Side-chain replacements in an antibody Fv modelled against NapD

The target was the bacterial chaperone NapD: MNISGVVVHTLPENAAALQEQIAALAGVEVHATQDDGRMVITIEDTPEIGPAETLMQVQNLPGVLSAAMIYNYCDE

The starting Fv, numbered sequentially along each chain, was: VH: EVKLDETGGGLVQPGRPMKLSCVASGFTLSEYFMNWVRQSPEKGLEWVAQIFYVDGEDETYYSDSVKGRFTISRDDSKSSVYLQMNNLRVEDMGIYYCTGGKGDPDYWGQGTSVTVSS VL: DVVMTQTPLSLPVSLGDQASISCRSSQSFSKRLSKQLLRWYLQKPGQSPKVLIYKASKLDSGVPDRFSGSGSGTDFTLKISRVEAEDLGVYFCSQHLLFSITFGGGTKLEIK

Co-folded model of the target and the binder:
């Protein structure tokens, strides 16, 4: 059981649209944003794919400058 | 043993600057999420700023109430975290705690008092 | 804006009583994540806050088993089965996800 805490960097003008796209991905929640285009998301594993594959999907969205896993919640 | 020791508080007039220091012992600063949290009777506990090290750089974050006025920084060679507070306001007064953790239970210092008064 | 609401604000007790403190978050996380983020602190008079419970239900080292934590989603509870004098002080809940850090307003546990 893994939940990854991820910081995403975007341009501020793209942040609202990207937030919607990112939140639509399975296992992803958007939790906090900064006015400079940074946001905190979490990525949970799903039965189909793990957090690493989902992180790659976030990283590959047009307008995402970077996405880095900062913290991993592992209950077991 | 982990120990956090804050200094630098005191009396300051509104509009003036003040710098707080937090000396950490018993752990490597770059491996921890370090924060400043303040406490006042009116607002209780309020997160102020955070610093952590990732991919060769410090990432810093600020609450909206202090953004643009406060700067968190660290100096690994002195095992210290700092909070530079500019343009202090009466609403900034309180006890400032340095905290640290790796995402599980955090460590708190004893706090340093900041009084903002004309 | 994320708000954590604690009830009651003041909880007068007699020693040996059971005590129960509620914490409600305005921010909705998944049930799994909400538990991982939820902490309880006790601040005794003249001291800094000290963690009691993390991950909603796990006792920190040295915390007596008369303390318990439960809950998920937006609603969390701390219970003390038999209050002792050393338990008096102010209890805070908190959710802490990277730079998304919020504290409850506190509950003062005090003698009737």

All structures and binding effects described here were predicted by computation, and none was measured in a laboratory.

Round 1 introduced VH F33Y and VL L33F into the starting design, the initial baseline. VH F33 had packed against NapD I70 and Y71, and VL L33 against NapD I3, H31, T42 and Y73. Predicted binding was weaker. The tyrosine traded its packing for a hydrogen bond to the I70 backbone, while the phenylalanine retained only I3 and T42. Lost packing at either site could have been responsible, and both replacements were discarded.

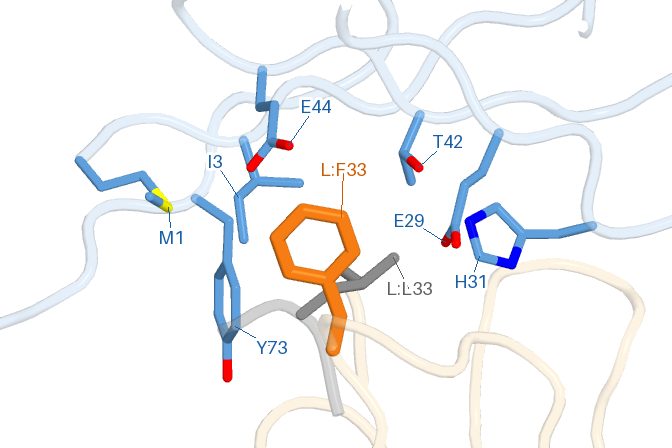
VL L33F is shown with the old side chain gray, the new one orange, and NapD residues including I3, H31, T42 and Y73 blue. Throughout, dashed lines are the polar contacts of just the one model drawn; the text counts only contacts that most of the models share.

Round 2 tested VL F99P in CDR-L3, where phenylalanine had contacted NapD A32, Q34 and V40. Predicted affinity was essentially unchanged, and the baseline stood. Proline only grazed A32, and the neighboring VL leucines lost some packing, so the contacts did not explain this tolerance.

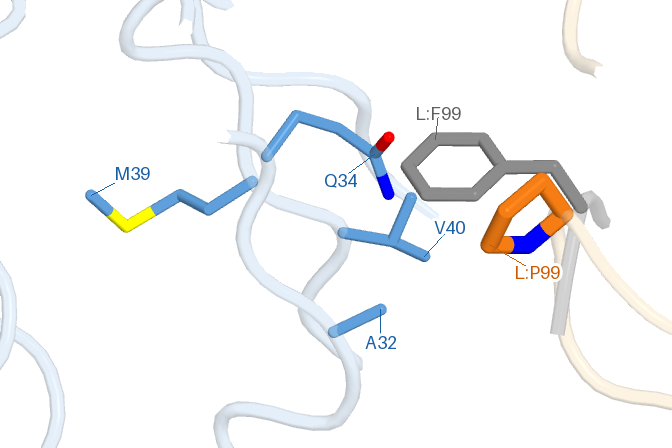
VL F99P is shown with NapD A32, Q34, M39 and V40.

In round 3, VL F29Y added a hydroxyl to a CDR-L1 ring resting on NapD H31. The calculation showed no clear preference. Tyrosine made the same contact, and phenylalanine was retained.

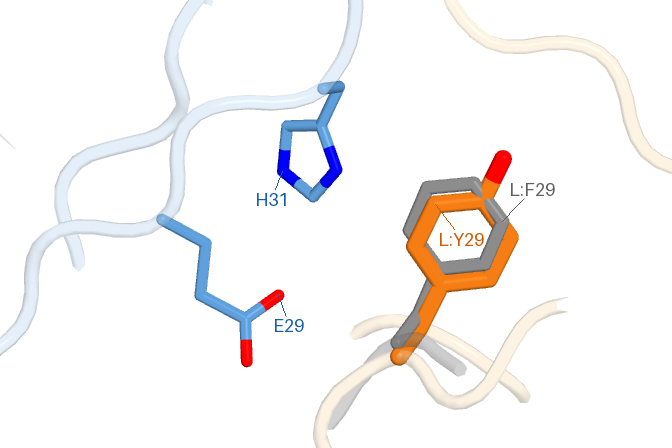
VL F29Y is shown beside NapD E29 and H31.

Round 4 made VH Y53R at a CDR-H2 position without persistent target contact. Predicted binding stayed about the same. Arginine likewise found no stable partner. Elsewhere, VH F52 reached NapD V7 and VL K55 hydrogen-bonded to the NapD C74 backbone, while VL L98 left NapD G5. The replacement was not adopted.

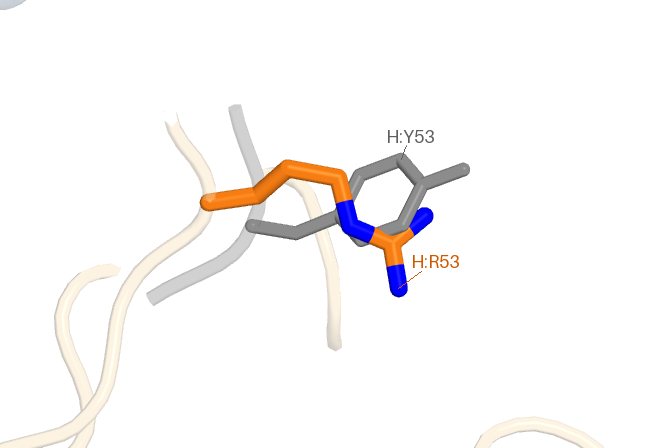
VH Y53R is shown with no NapD residue near enough to draw.

Round 5 combined VL L97E and VL F99Q. The leucine had packed against NapD H31, V40, T42 and Y73, and the phenylalanine against A32, Q34 and V40. The modelled interaction remained similar in strength, leaving the baseline in place. Glutamate merely brushed H31, whereas glutamine kept the A32 and V40 contacts and hydrogen-bonded to Q34. That bond may have offset lost packing, although the effects were not separated.

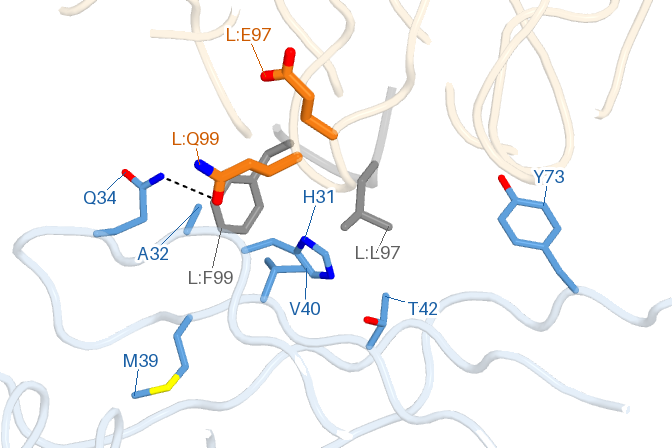
VL L97E and F99Q are shown with NapD H31, A32, Q34, V40, T42 and Y73.

Round 6 tested VL S30G at a CDR-L1 serine that had hydrogen-bonded to NapD E44. Predicted affinity hardly moved. Glycine made no lasting contact, suggesting that this bond was dispensable, but the baseline kept its serine.

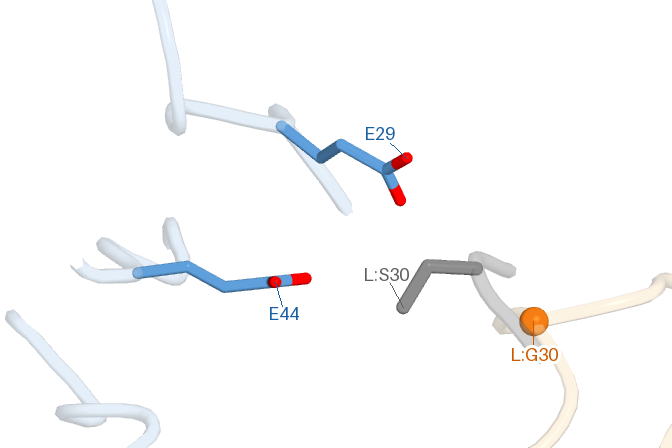
VL S30G is shown near NapD E29 and E44.

Round 7 paired VH Y53R with VL Q36L. The tyrosine had lacked a stable contact, and the CDR-L1 glutamine had rested against NapD Y73. Predicted binding was stronger, and both replacements entered the baseline. Leucine packed against NapD I3, Y73 and D75, while arginine only skimmed I70. VL F99 gained NapD T33, and the V7 and C74 contacts of round 4 returned. Because VH Y53R alone had been neutral, the leucine probably supplied the gain by covering the nonpolar surface of I3 and Y73, though it may have needed the arginine.

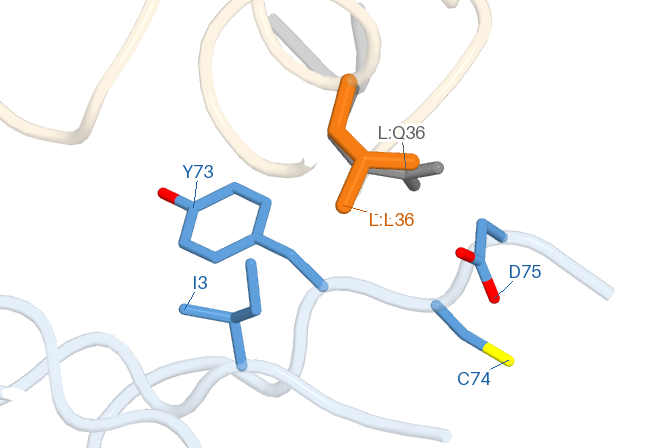
VL Q36L is shown with NapD I3, Y73, C74 and D75.

Round 8 introduced VH G103D and VL F29M. The CDR-H3 glycine had lightly touched NapD Y71, and the phenylalanine had lain against H31. The pair was neither favored nor disfavored by the calculation and was not kept. Aspartate packed against Y71 and methionine preserved the H31 contact. However, VH F33 lost Y71 and VH F52 lost NapD V7, possibly cancelling any benefit.

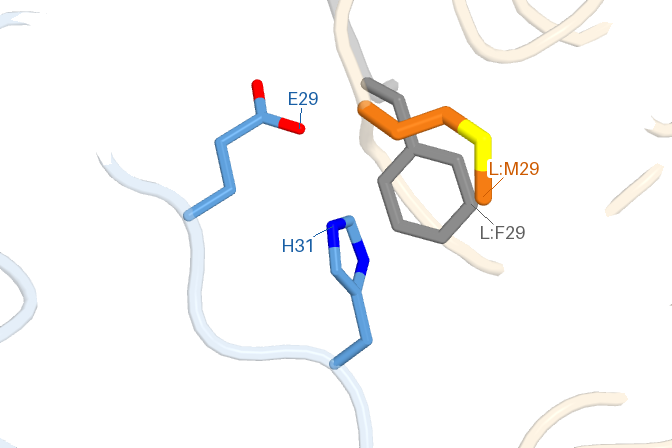
VL F29M is shown beside NapD E29 and H31.

Round 9 made VH E59G in CDR-H2, where glutamate had formed a hydrogen bond with NapD H9 and a salt bridge with R38. Predicted affinity fell, so glutamate was retained. Glycine lost both interactions, and new packing between VL F99 and NapD V7 did not compensate. The carboxylate probably mattered as a partner for this polar, positively charged patch.

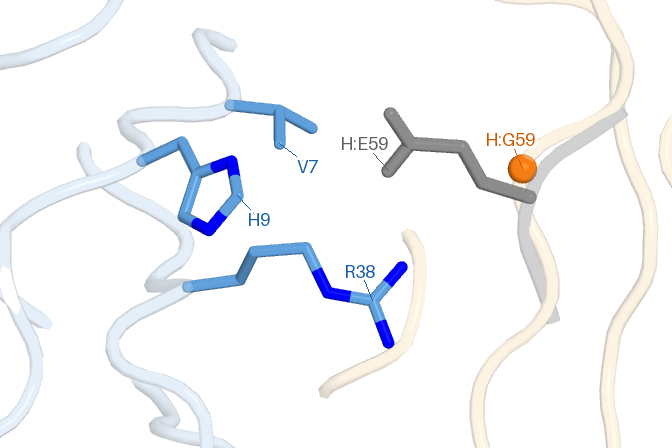
VH E59G is shown with NapD V7, H9 and R38.

In round 10, VL L37I altered a CDR-L1 residue lying against NapD Y73. Predicted binding was much as before, and leucine stayed. The similarly sized, equally nonpolar isoleucine still met Y73, which likely explained the tolerance, although VL L97 lost NapD V40.

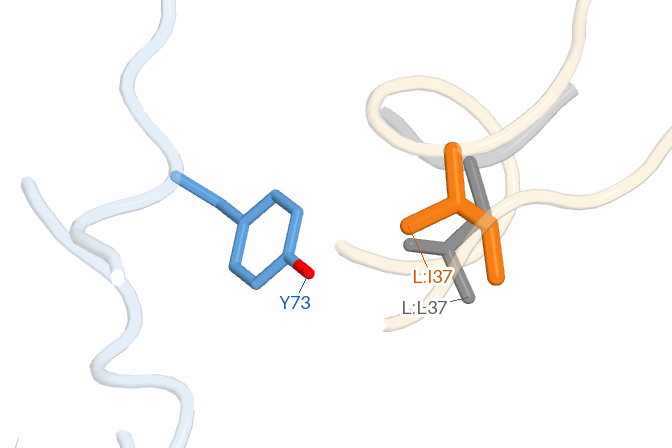
VL L37I is shown next to NapD Y73.

Round 11 combined VH D55T and VL L33M. The CDR-H2 aspartate had grazed NapD A68, and the CDR-L1 leucine had contacted I3 and T42. The modelled interaction got weaker, and the pair was dropped. Threonine remained marginal at A68, while methionine kept I3 and T42 and added NapD H31. Nearby, VL L36 lost NapD Y73. The longer methionine may have disturbed its neighbor, but neither replacement was tested alone.

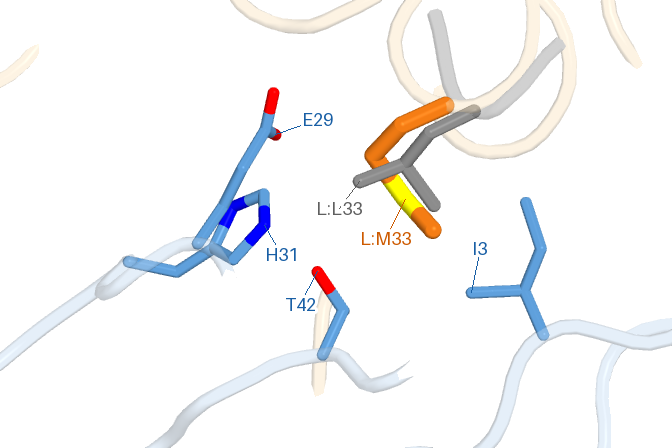
VL L33M is shown with NapD I3, E29, H31 and T42.

Round 12 made VL L98A and VL S100G in CDR-L3. The leucine had packed against NapD V40 and I70, and the serine against H31. The calculation disfavored the pair, leaving the baseline unchanged. Alanine reached only V40, glycine held no contact, and VL S30 lost a backbone hydrogen bond to NapD E29. Reduced packing or a more flexible loop could have accounted for the result.

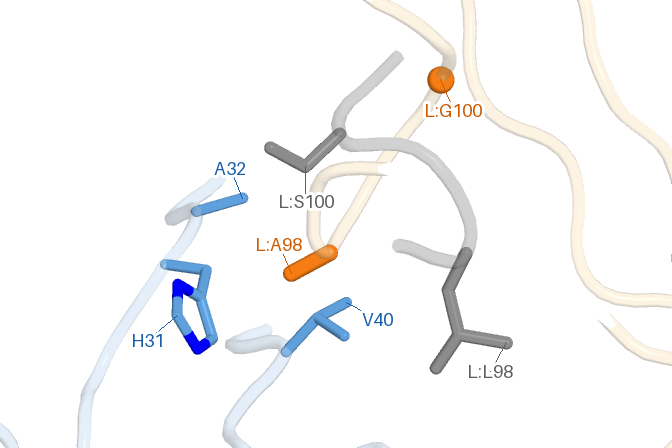
VL L98A and S100G are shown with NapD H31, A32 and V40, with the old binder superimposed on the new pose.

Round 13 tested VL L97Y at the leucine seated among NapD H31, V40, T42 and Y73. This replacement was predicted to weaken binding and was rejected. Tyrosine made only glancing contact with H31, and VL F99 lost NapD T33 and M39. Glutamate had given up the same leucine contacts in round 5 without a net penalty, albeit in another background, so the bulky ring may have done further harm by shifting the loop.

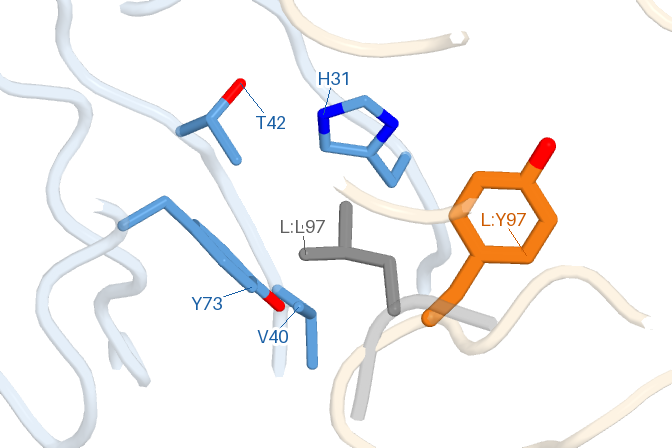
VL L97Y is shown with NapD H31, V40, T42 and Y73.

Round 14 applied VL F29Y to the baseline from round 7, in which phenylalanine still rested on NapD H31. Predicted affinity rose, and tyrosine was carried forward. It kept the H31 packing, while VL L36 gained NapD C74 and VL S30 lost its backbone bond to NapD E29. The neutral result in round 3 suggested that the benefit depended on the surrounding sequence, but the tyrosine's own contacts did not explain it.

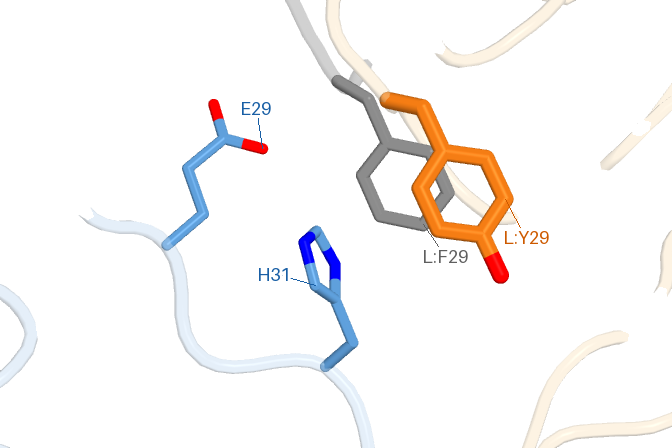
VL F29Y is shown with NapD E29 and H31.

In round 15, VL Y29R replaced that tyrosine against NapD H31. The modelled interaction got stronger, and arginine joined the baseline. It both packed against H31 and hydrogen-bonded to it, probably benefiting from a long aliphatic stem with a polar tip. Hydrogen bonds involving backbone atoms also appeared from VH K102 to NapD Y71, VL Q27 to NapD H31, and VL S30 to NapD E29.

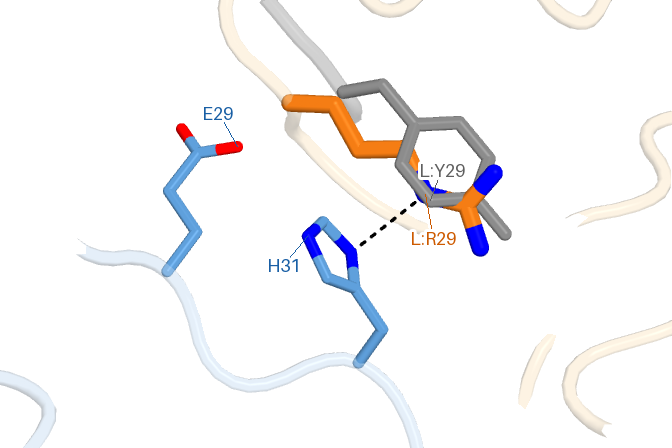
VL Y29R is shown with NapD E29 and H31.

The best design carried VH Y53R, VL F29R and VL Q36L, and its predicted binding was far stronger than at the start, with a confidently modelled interface. Its sequence was: VH: EVKLDETGGGLVQPGRPMKLSCVASGFTLSEYFMNWVRQSPEKGLEWVAQIFRVDGEDETYYSDSVKGRFTISRDDSKSSVYLQMNNLRVEDMGIYYCTGGKGDPDYWGQGTSVTVSS VL: DVVMTQTPLSLPVSLGDQASISCRSSQSRSKRLSKLLLRWYLQKPGQSPKVLIYKASKLDSGVPDRFSGSGSGTDFTLKISRVEAEDLGVYFCSQHLLFSITFGGGTKLEIK

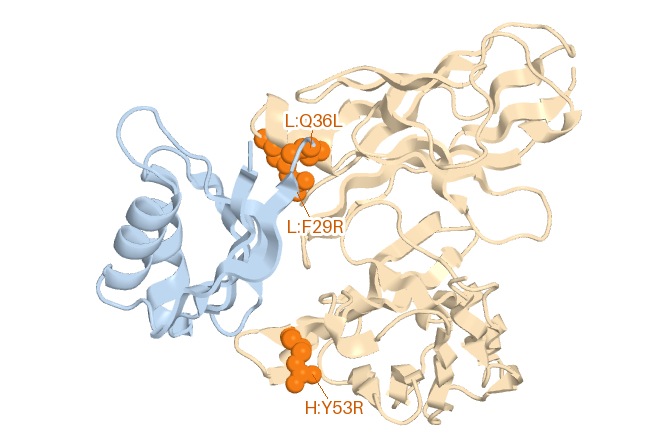
The final complex is shown with NapD pale blue, the Fv pale orange, and side chains differing from the start as orange spheres.

Overall, the predictions favored nonpolar packing across the NapD strands, flanked by polar partners. VL L33, L36, L37, L97 and L98 together covered NapD I3, V40, T42, I70 and Y73, while VH F33, F52 and V54 gathered around I70. The best-supported preferences were leucine at VL 36, tested alongside VH R53; arginine at VL 29, to pack and hydrogen-bond with NapD H31; and glutamate at VH 59, facing NapD H9 and R38. VL 30, 37 and 99 tolerated the replacements tried. The predictions argued against removing the VH 59 carboxylate or placing a bulky tyrosine at VL 97 and, less certainly because those replacements came in pairs, against lengthening VL 33 or trimming VL 98 and 100.